Nanobody design against an Aerococcus PTS subunit IIA

The target is subunit IIA of a sugar transporter from Aerococcus, part of the bacterial phosphotransferase system (PTS). Its site combines a largely hydrophobic helix face with neighboring strands and a loop.

Target sequence: MNPSFEGLVSYYPIESVKDRFTVYEKFEKVCQKHQIIDKDYRLSNEFLKREEAGDIEIAPGVVMPHWKDSKILESKIIISPLRPSLAKWNEEIDEVVLVIAVIIKENENETTLKQIISFIQALAKEDFINQLLNGEDFEK

Starting nanobody (VHH): QVQLQESGGGLVQAGGSLRLSCAASGSFIGISIMGWYRQAPGKQREFVAISALEITKYAGSVKGRFTISRDNAKNTVYLQMNSLEPEDTAVYYCNVEPGPDRYWGQGTQVTVSA

Modelled complex:
């Protein structure tokens, strides 16, 4: 068995997308497939709402769409290098090479919350971001 | 490079409320870890509350009385402090972690009189 979407963090490189809407739809579909969200839940729309509420760029070319909701069944961090990069993400953000999606279950347990916070703190290190860009393929 | 502007401190009687604000500006980042710490005279700086993405955590001594919130459009974090007690008297520091270093504000004094 190849458990590519088990645990908190999944590596999910994305190839040849034309825009951020397609990236968000891919996140939605994979989360529906793995029962991270309900199949009727439109996670892609929630990520777009998050962009309207404030900036998601955490480093040059790295964006972190994130959302917490009671309809999220498991917390998940999805690490998605874009191959090739998107030259333009939205009106505010130009080239994006790495998308890190963070979805958070309502009333998540303390251990998982600590893991998410530790992950966010690790993003401060350039070495860690480079590792994520060149990380292992969790699908294989 | 991050700049922090804290405001909202002051003198208040026990049982009262204050709301602290911290606006972050600089070359970075709407989703940094932002939080509040405090330092009473003669004591070590201690954790009060943190906002990391959609996650909030509180020190046990303030849970239920203090609420951290965040306006991502303004890169501003707030601390609503209710039911204040004299032992809440301290300099309150805003903290932002957008990179390997932690950035601190200059602090705002909160004094709670009996």
């Amino acid at each position: 068995m190849n458990p590519s979407f088990e645990g908190l963090v999944s590596y999910y490189p994305i190839e040849s997308v034309k825009d951020r809407f397609t990236v968000y739809e891919k996140f939605e579909k994979v989360c529906q497939k793995h029962q991270i969200i309900d199949k009727d839940y439109r996670l892609s729309n929630e990520f777009l709402k998050r962009e309207e509420a404030g900036d998601i760029e955490i480093a040059p070319g790295v964006v972190m769409p994130h959302w917490k909701d009671s309809k999220i069944l498991e917390s998940k961090i999805i690490i998605s290098p874009l191959r090739p990069s998107l030259a333009k993400w939205n009106e505010e953000i130009d080239e994006v090479v790495l998308v890190i999606a963070v979805i958070i279950k309502e009333n998540e347990n303390e251990t998982t919350l600590k893991q998410i916070i530790s992950f966010i703190q690790a993003l401060a290190k350039e070495d860690f971001i480079n590792q994520l860009l060149n990380g292992e393929d969790f699908e294989k | 490079q991050v700049q922090l502007q804290e405001s909202g401190g002051g003198l208040v009687q026990a049982g009262g409320s204050l709301r602290l604000s911290c606006a972050a500006s600089g070359s970075f980042i709407g989703i940094s870890i932002m939080g509040w710490y405090r330092q009473a005279p003669g004591k070590q700086r201690e954790f009060v509350a943190i906002s990391a993405l959609e996650i909030t955590k509180y020190a046990g001594s303030v849970k239920g009385r203090f609420t951290i919130s965040r306006d991502n459009a303004k890169n501003t974090v707030y601390l609503q402090m209710n039911s204040l007690e004299p032992e809440d008297t301290a300099v309150y520091y805003c903290n932002v972690e957008p990179g390997p270093d932690r950035y601190w504000g200059q602090g705002t004094q909160v004094t709670v009189s009996a």

Numbering is sequential along each chain and follows no antibody scheme. Structures and outcomes alike are computed rather than measured, with each effect judged by comparing predicted interfaces. Each candidate is built on and compared with the parent, the best design so far. Substituted residues always belong to the binder.

1. G99F replaces a CDR3 glycine that only grazes target Ala124. Carrying it, the binder is predicted to interact more weakly than the parent, which stays. The candidate cannot be placed reliably on the target, so no contacts explain the loss.

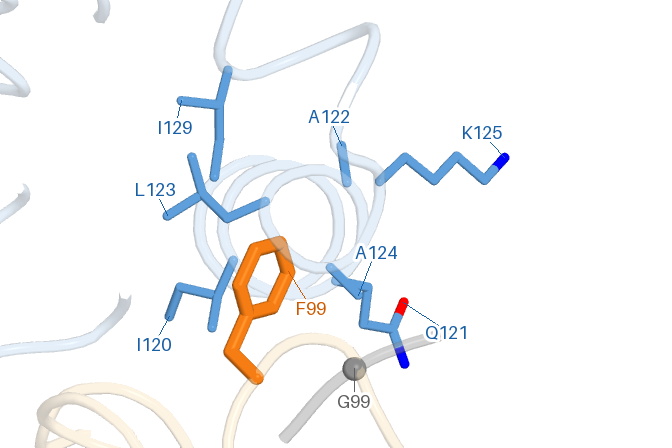
G99F laid onto the parent's pose, with the old residue gray, the new side chain orange and target residues, including Leu123, Ala124 and Ile129, blue. These views use one predicted model apiece and draw its polar contacts as dashes; the text counts only contacts that most of the models share.

2. K57D and Y58T in CDR2 come with P100F in CDR3. Lys57 forms a salt bridge with target Glu110 and rests on target Ile117, Tyr58 has no lasting contact, and Pro100 brushes target Ala124. The predicted verdict is greatly improved binding, and the candidate becomes the parent. In a shifted pose, Phe100 lies against target Ala59, Ala124, Lys125, Glu126 and Ile129, and binder Ile29 reaches the target loop. Asp57 meets target Lys114 but sits near the like charge of target Glu110. Burial of the new ring plausibly outweighs the lost salt bridge, though its effect is not isolated.

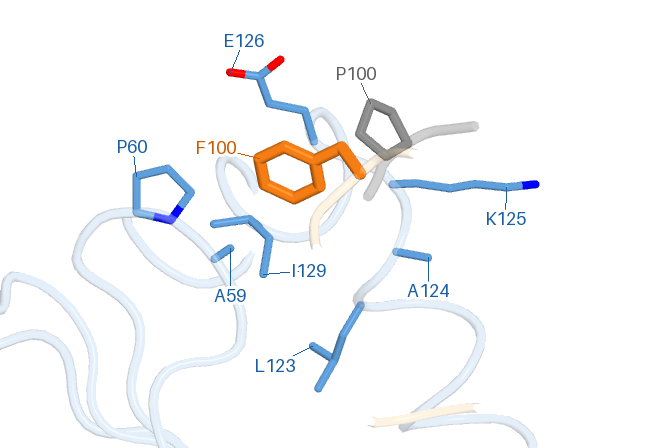
P100F, with the old binder laid onto the new pose, among target Ala59, Ala124, Lys125, Glu126 and Ile129.

3. I29M, I50Q, L53N and I55V alter hydrophobic contacts. Ile29 lies along target residues Glu57 to Pro60, and Ile50 against target Ile117 and Gln121. Leu53 touches target Met64, His66 and Ile120, and Ile55 sits among target Ile104, Leu113, Ile116 and Ile117. Introducing these substitutions sharply decreases predicted affinity, and the parent stays. No dependable pose emerges. Polar amides at positions 50 and 53 probably suit this nonpolar surface poorly.

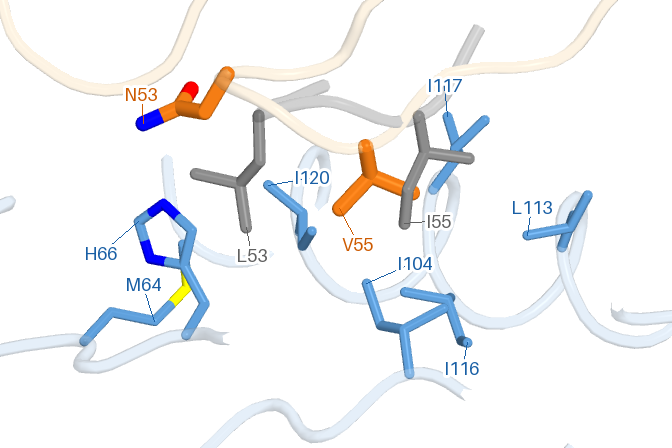
I55V and L53N beside target Met64, His66, Ile104, Leu113, Ile116, Ile117 and Ile120.

4. L53I exchanges the leucine touching target Met64, His66 and Ile120 for its isomer. With it, the binder forms a stronger modelled interaction, and the substitution is kept. Ile53 retains target His66 and Ile120 but leaves Met64. The contacts alone do not explain the gain; branching nearer the backbone may fit the site better.

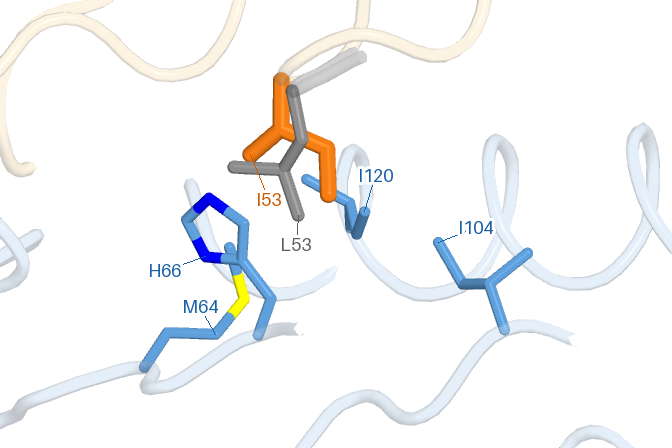
L53I beside target Met64, His66, Ile104 and Ile120.

5. A52E, I55Y, D57K and F100Y come together. Ala52 touches target Ile117 and Ile120, Ile55 occupies the cluster around target Ile116, Asp57 meets target Lys114, and Phe100 covers the patch around target Ala124. The computed verdict is greatly reduced binding, so the parent stays. The pose is uncertain, but a charge facing isoleucines and a bulky ring at position 55 are both plausible causes.

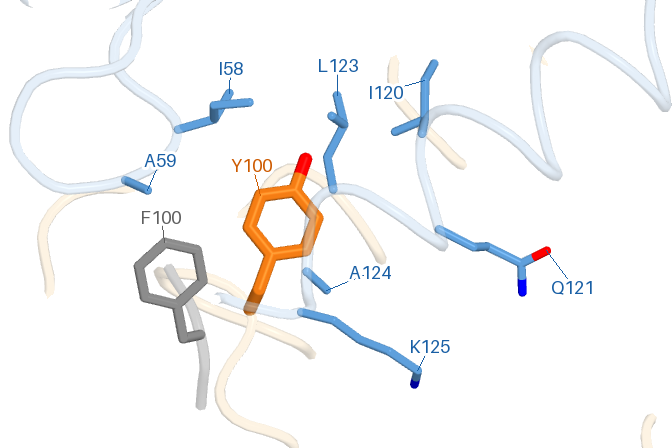
F100Y laid onto the parent's pose, near target Ile58, Ala59, Ala124 and Lys125.

6. I33P, A52V, T56S and E97Q all face the target helix. Ile33 contacts target Ile120 and Gln121, and Ala52 target Ile117 and Ile120. Thr56 and Glu97 skim target Ile117 and Ala124, respectively. Introducing the set increases predicted affinity, making this the parent. Pro33 and Val52 keep the same partners, Ser56 and Gln97 touch only lightly, and binder Phe28 replaces Ile29 against the target loop. Valine may fill more hydrophobic space and proline may stiffen CDR1, but their effects cannot be separated.

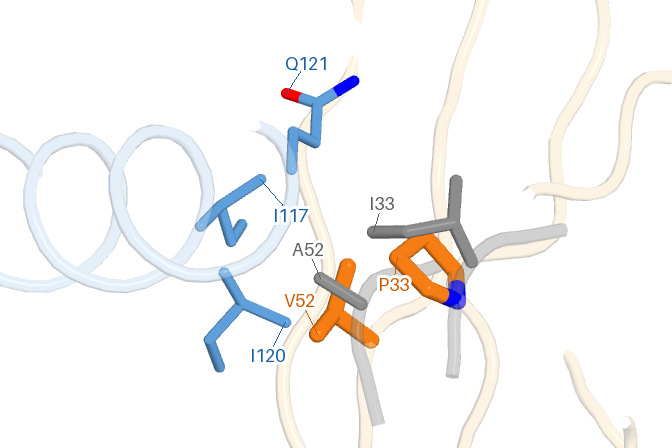
A52V and I33P beside target Ile117, Ile120 and Gln121.

7. G30S, E54G and P98K change peripheral residues. Gly30 has no stable contact, Glu54 just reaches target Lys68, and Pro98 grazes target Ile58. Carrying them, the binder is expected to hold the target more strongly, and all are kept. The Gly54 backbone hydrogen-bonds to target Lys68, Ser30 brushes target Arg50 and Asp55, and Lys98 has no steady partner. Binder Gln97 now bonds to the target backbone at Ile120 and Gln121, while binder Phe28 leaves the loop. The added hydrogen bonds may account for the gain.

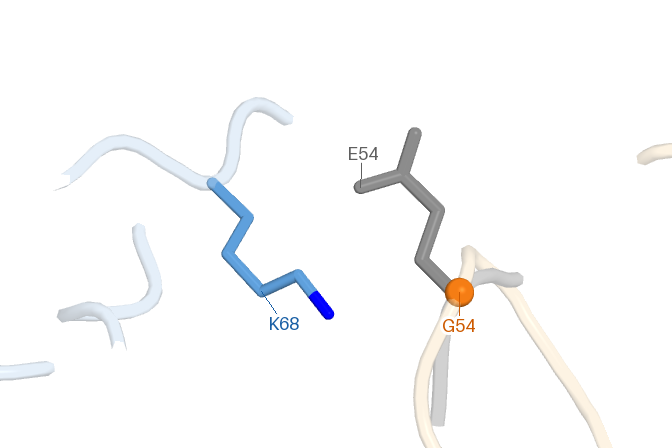
E54G beside target Lys68.

8. I31L, D57G and F100W span the three CDRs. Ile31 rests on target Ile56, Ile58 and Met64, Asp57 skims target Lys114 and Ile117, and Phe100 covers the patch around target Ala124. The predicted verdict is much poorer binding, and the parent stays. Trp100 keeps the same partners, but Leu31 retains only target Ile56. Binder Pro33, Val52 and Gln97 each lose a helix contact, suggesting that the new shapes loosen the fit on both loop and helix.

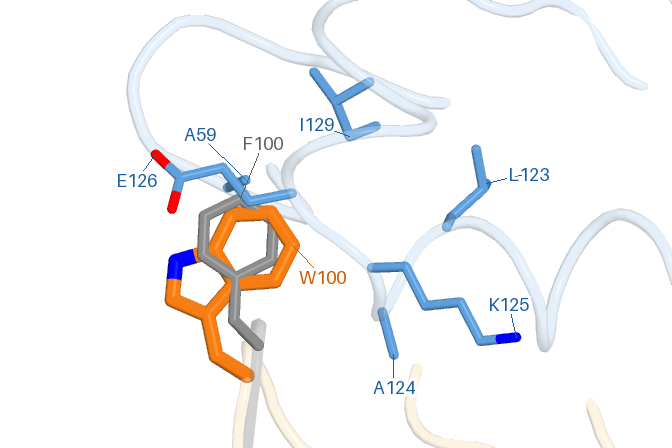
F100W among target Ala59, Leu123, Ala124, Lys125, Glu126 and Ile129.

9. S30E, G54R and S56P are combined. Ser30 lightly touches target Arg50 and Asp55, Gly54 bonds to target Lys68, and Ser56 grazes target Ile117. Introducing them greatly lowers computed affinity, and none is kept. Glu30 forms a salt bridge with target Arg50, but Arg54 loses the backbone bond. The pose shifts, shedding contacts with target Val102, Ile117 and Ile120. The new charge pair apparently cannot repay these losses.

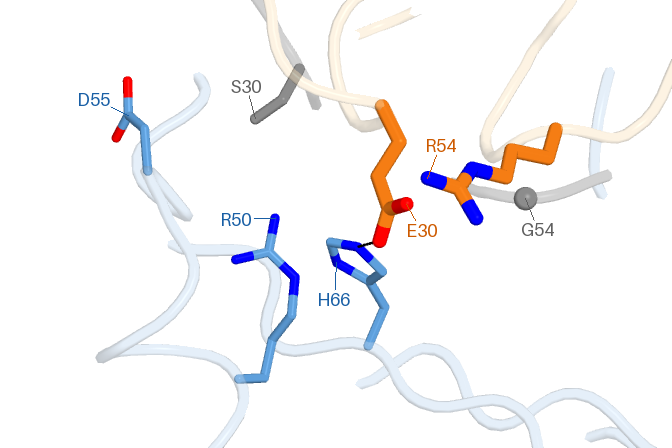
S30E and G54R with target Arg50, Asp55 and His66.

10. S30A, S56P and G99A replace light contacts: Ser30 with target Arg50 and Asp55, Ser56 with target Ile117, and Gly99 with target Ile58, Leu123 and Ala124. With these substitutions, the modelled interaction is weaker than that of the parent, which stays. Ala99 gains a backbone hydrogen bond to target Ile58 and touches target Ala59, while Ala30 has no lasting contact. Lost packing by binder Pro33, Ile50 and Ile53 may explain the decline.

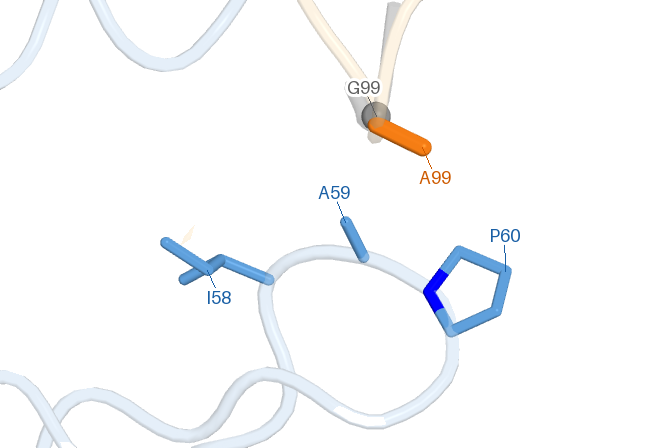
G99A beside target Ile58, Ala59 and Pro60.

11. I31E, I53V, Q97E and G99I come together. Ile31 contacts target Ile56, Ile58 and Met64, and Ile53 target His66, Val102, Ile104 and Ile120. Gln97 bonds to the target helix backbone, and Gly99 makes only glancing contacts. The verdict is a large drop in predicted binding, so the parent stays. Glu31 pairs with target Arg50 and His66, and Ile99 gains hydrophobic contacts. However, Glu31 leaves target Ile56 and Met64, Val53 leaves target Val102, and Glu97 loses the backbone bonds. A likely factor is that glutamate's carboxylate cannot donate hydrogen bonds as glutamine's amide does.

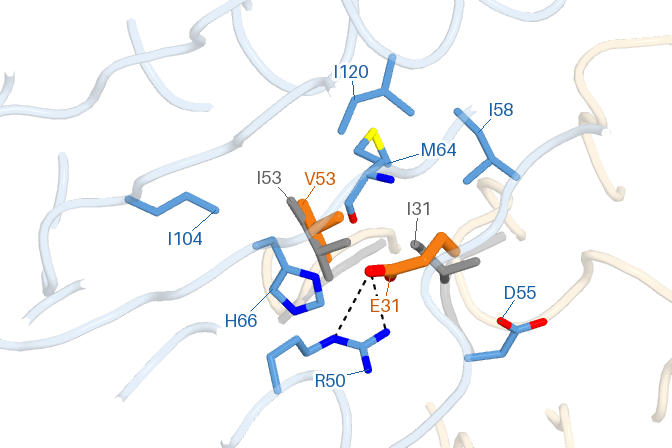
I31E and I53V with target Arg50, Ile58, Met64, His66, Ile104 and Ile120.

12. I53D, G54K and I55P rewrite the tip of CDR2, where the isoleucines cover the target's strands and helix and Gly54 bonds to target Lys68. Introducing them steeply reduces expected affinity, and the parent stays. No reliable pose is found. Aspartate is probably costly to bury here, and proline may distort the binder loop.

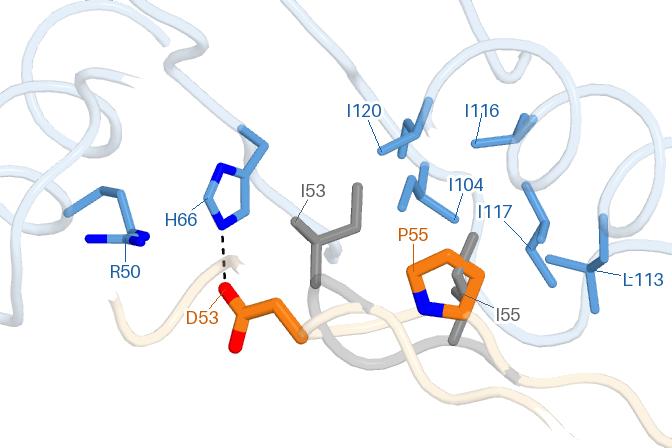
I55P and I53D with target His66, Ile104, Leu113, Ile116, Ile117 and Ile120.

13. I29S replaces a CDR1 isoleucine that has no persistent contact in the parent. Carrying it, the binder forms a predicted interaction that roughly matches that of the parent, which stays. Ser29 hydrogen-bonds to the backbone of target Asp55, and binder Ser30 to target His66, while binder Pro33 loses target Ile120. These changes may offset one another.

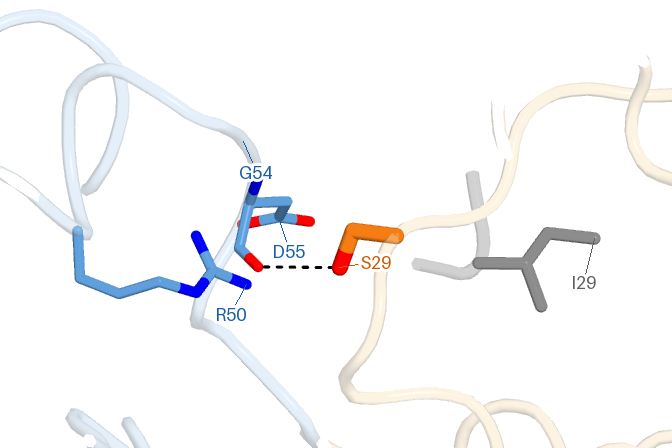
I29S beside target Arg50, Gly54 and Asp55.

14. I29S is combined with S32N, M34V and G99Y. Ile29, Ser32 and Met34 have no steady partners, and Gly99 skims target Ile58, Leu123 and Ala124. The computed verdict is improved binding, and the candidate becomes the parent. Tyr99 lies against target Ile58 and Ala59. Ser29 bonds to target Arg50 and the Asp55 backbone, and binder Ser30 to target His66, while Asn32 and Val34 make no lasting contact. Since I29S alone changes little, the gain probably needs the other substitutions, perhaps through the tyrosine's packing.

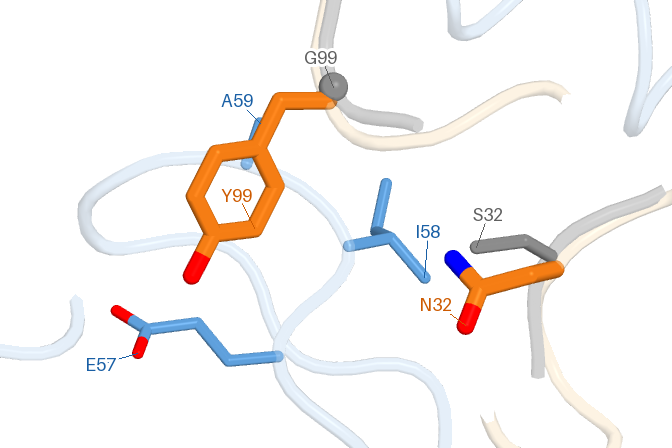
G99Y and S32N with target Glu57, Ile58 and Ala59.

15. G54R, S56L and Y99W come together. Gly54 bonds to target Lys68, Ser56 brushes target Ile117, and Tyr99 rests on target Ile58 and Ala59. Introducing the set decreases predicted affinity, and the parent stays. Trp99 additionally reaches target Pro60 and Leu56 remains peripheral. Arg54 loses the backbone bond to target Lys68, a possible cause of the decline.

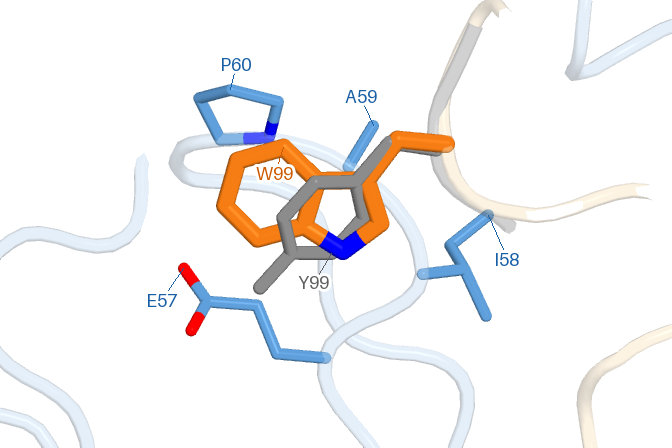
Y99W beside target Glu57, Ile58, Ala59 and Pro60.

16. I31V, G54K and Q97W are combined. Ile31 contacts target Asp55 to Ile58 and Met64, Gly54 bonds to target Lys68, and Gln97 bonds to the target backbone at Ile120 and Gln121. Carrying them, the binder has a far weaker modelled interaction, and none is kept. The pose shifts, though Lys54 preserves the backbone bond. Val31 covers less of the loop, and Trp97 touches target Ala124 without glutamine's hydrogen bonds. Either loss could contribute.

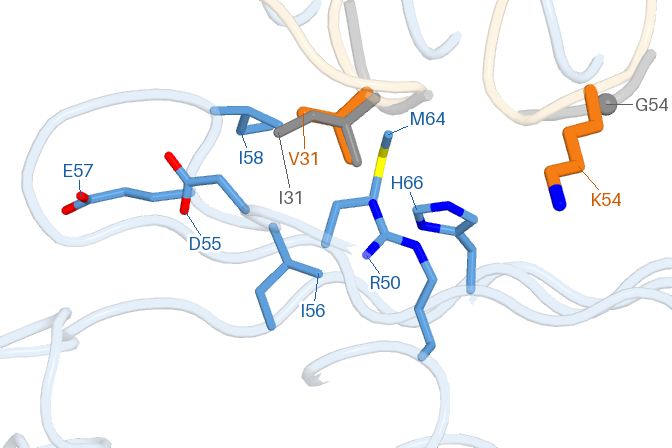
I31V and G54K with target Asp55, Ile56, Glu57, Ile58, Met64 and His66.

The best design is candidate 14, which has a confidently modelled interface and is predicted to bind far better than the start. It carries I29S, G30S, S32N, I33P, M34V, A52V, L53I, E54G, T56S, K57D, Y58T, E97Q, P98K, G99Y and P100F.

Final sequence: QVQLQESGGGLVQAGGSLRLSCAASGSFSSINPVGWYRQAPGKQREFVAISVIGISDTAGSVKGRFTISRDNAKNTVYLQMNSLEPEDTAVYYCNVQKYFDRYWGQGTQVTVSA

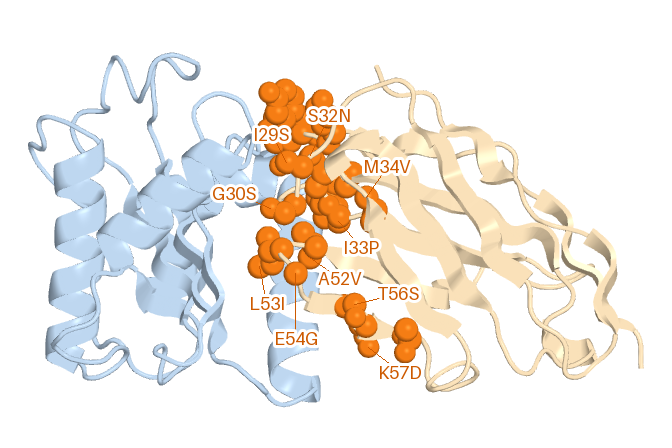
The final complex, with the target pale blue, the binder pale orange and side chains that differ from the start as orange spheres.

The predictions favor an aliphatic core, with binder Ile50, Val52, Ile53 and Ile55 covering the surface around target Ile104, Ile117 and Ile120, and binder Pro33 alongside. They also favor binder Ile31 against the target loop and a phenyl ring at binder position 100, between target Ala59 and Ile129. Only isoleucine over leucine at position 53 is an isolated gain; the other preferences are inferred from grouped substitutions.

Around that core, the predictions favor neutral hydrogen-bonding residues on the binder: Gln97 toward the helix backbone, Gly54 toward target Lys68, and serines at 29 and 30 toward target Arg50. Binder position 99 seems to depend on context, since tyrosine accompanies a gain while phenylalanine alone weakens the starting design's predicted binding. The predictions disfavor candidates that put charged or polar side chains at binder positions 31, 50, 52 or 53, replace binder Ile55 or Gln97, or gain a salt bridge at the expense of hydrophobic packing.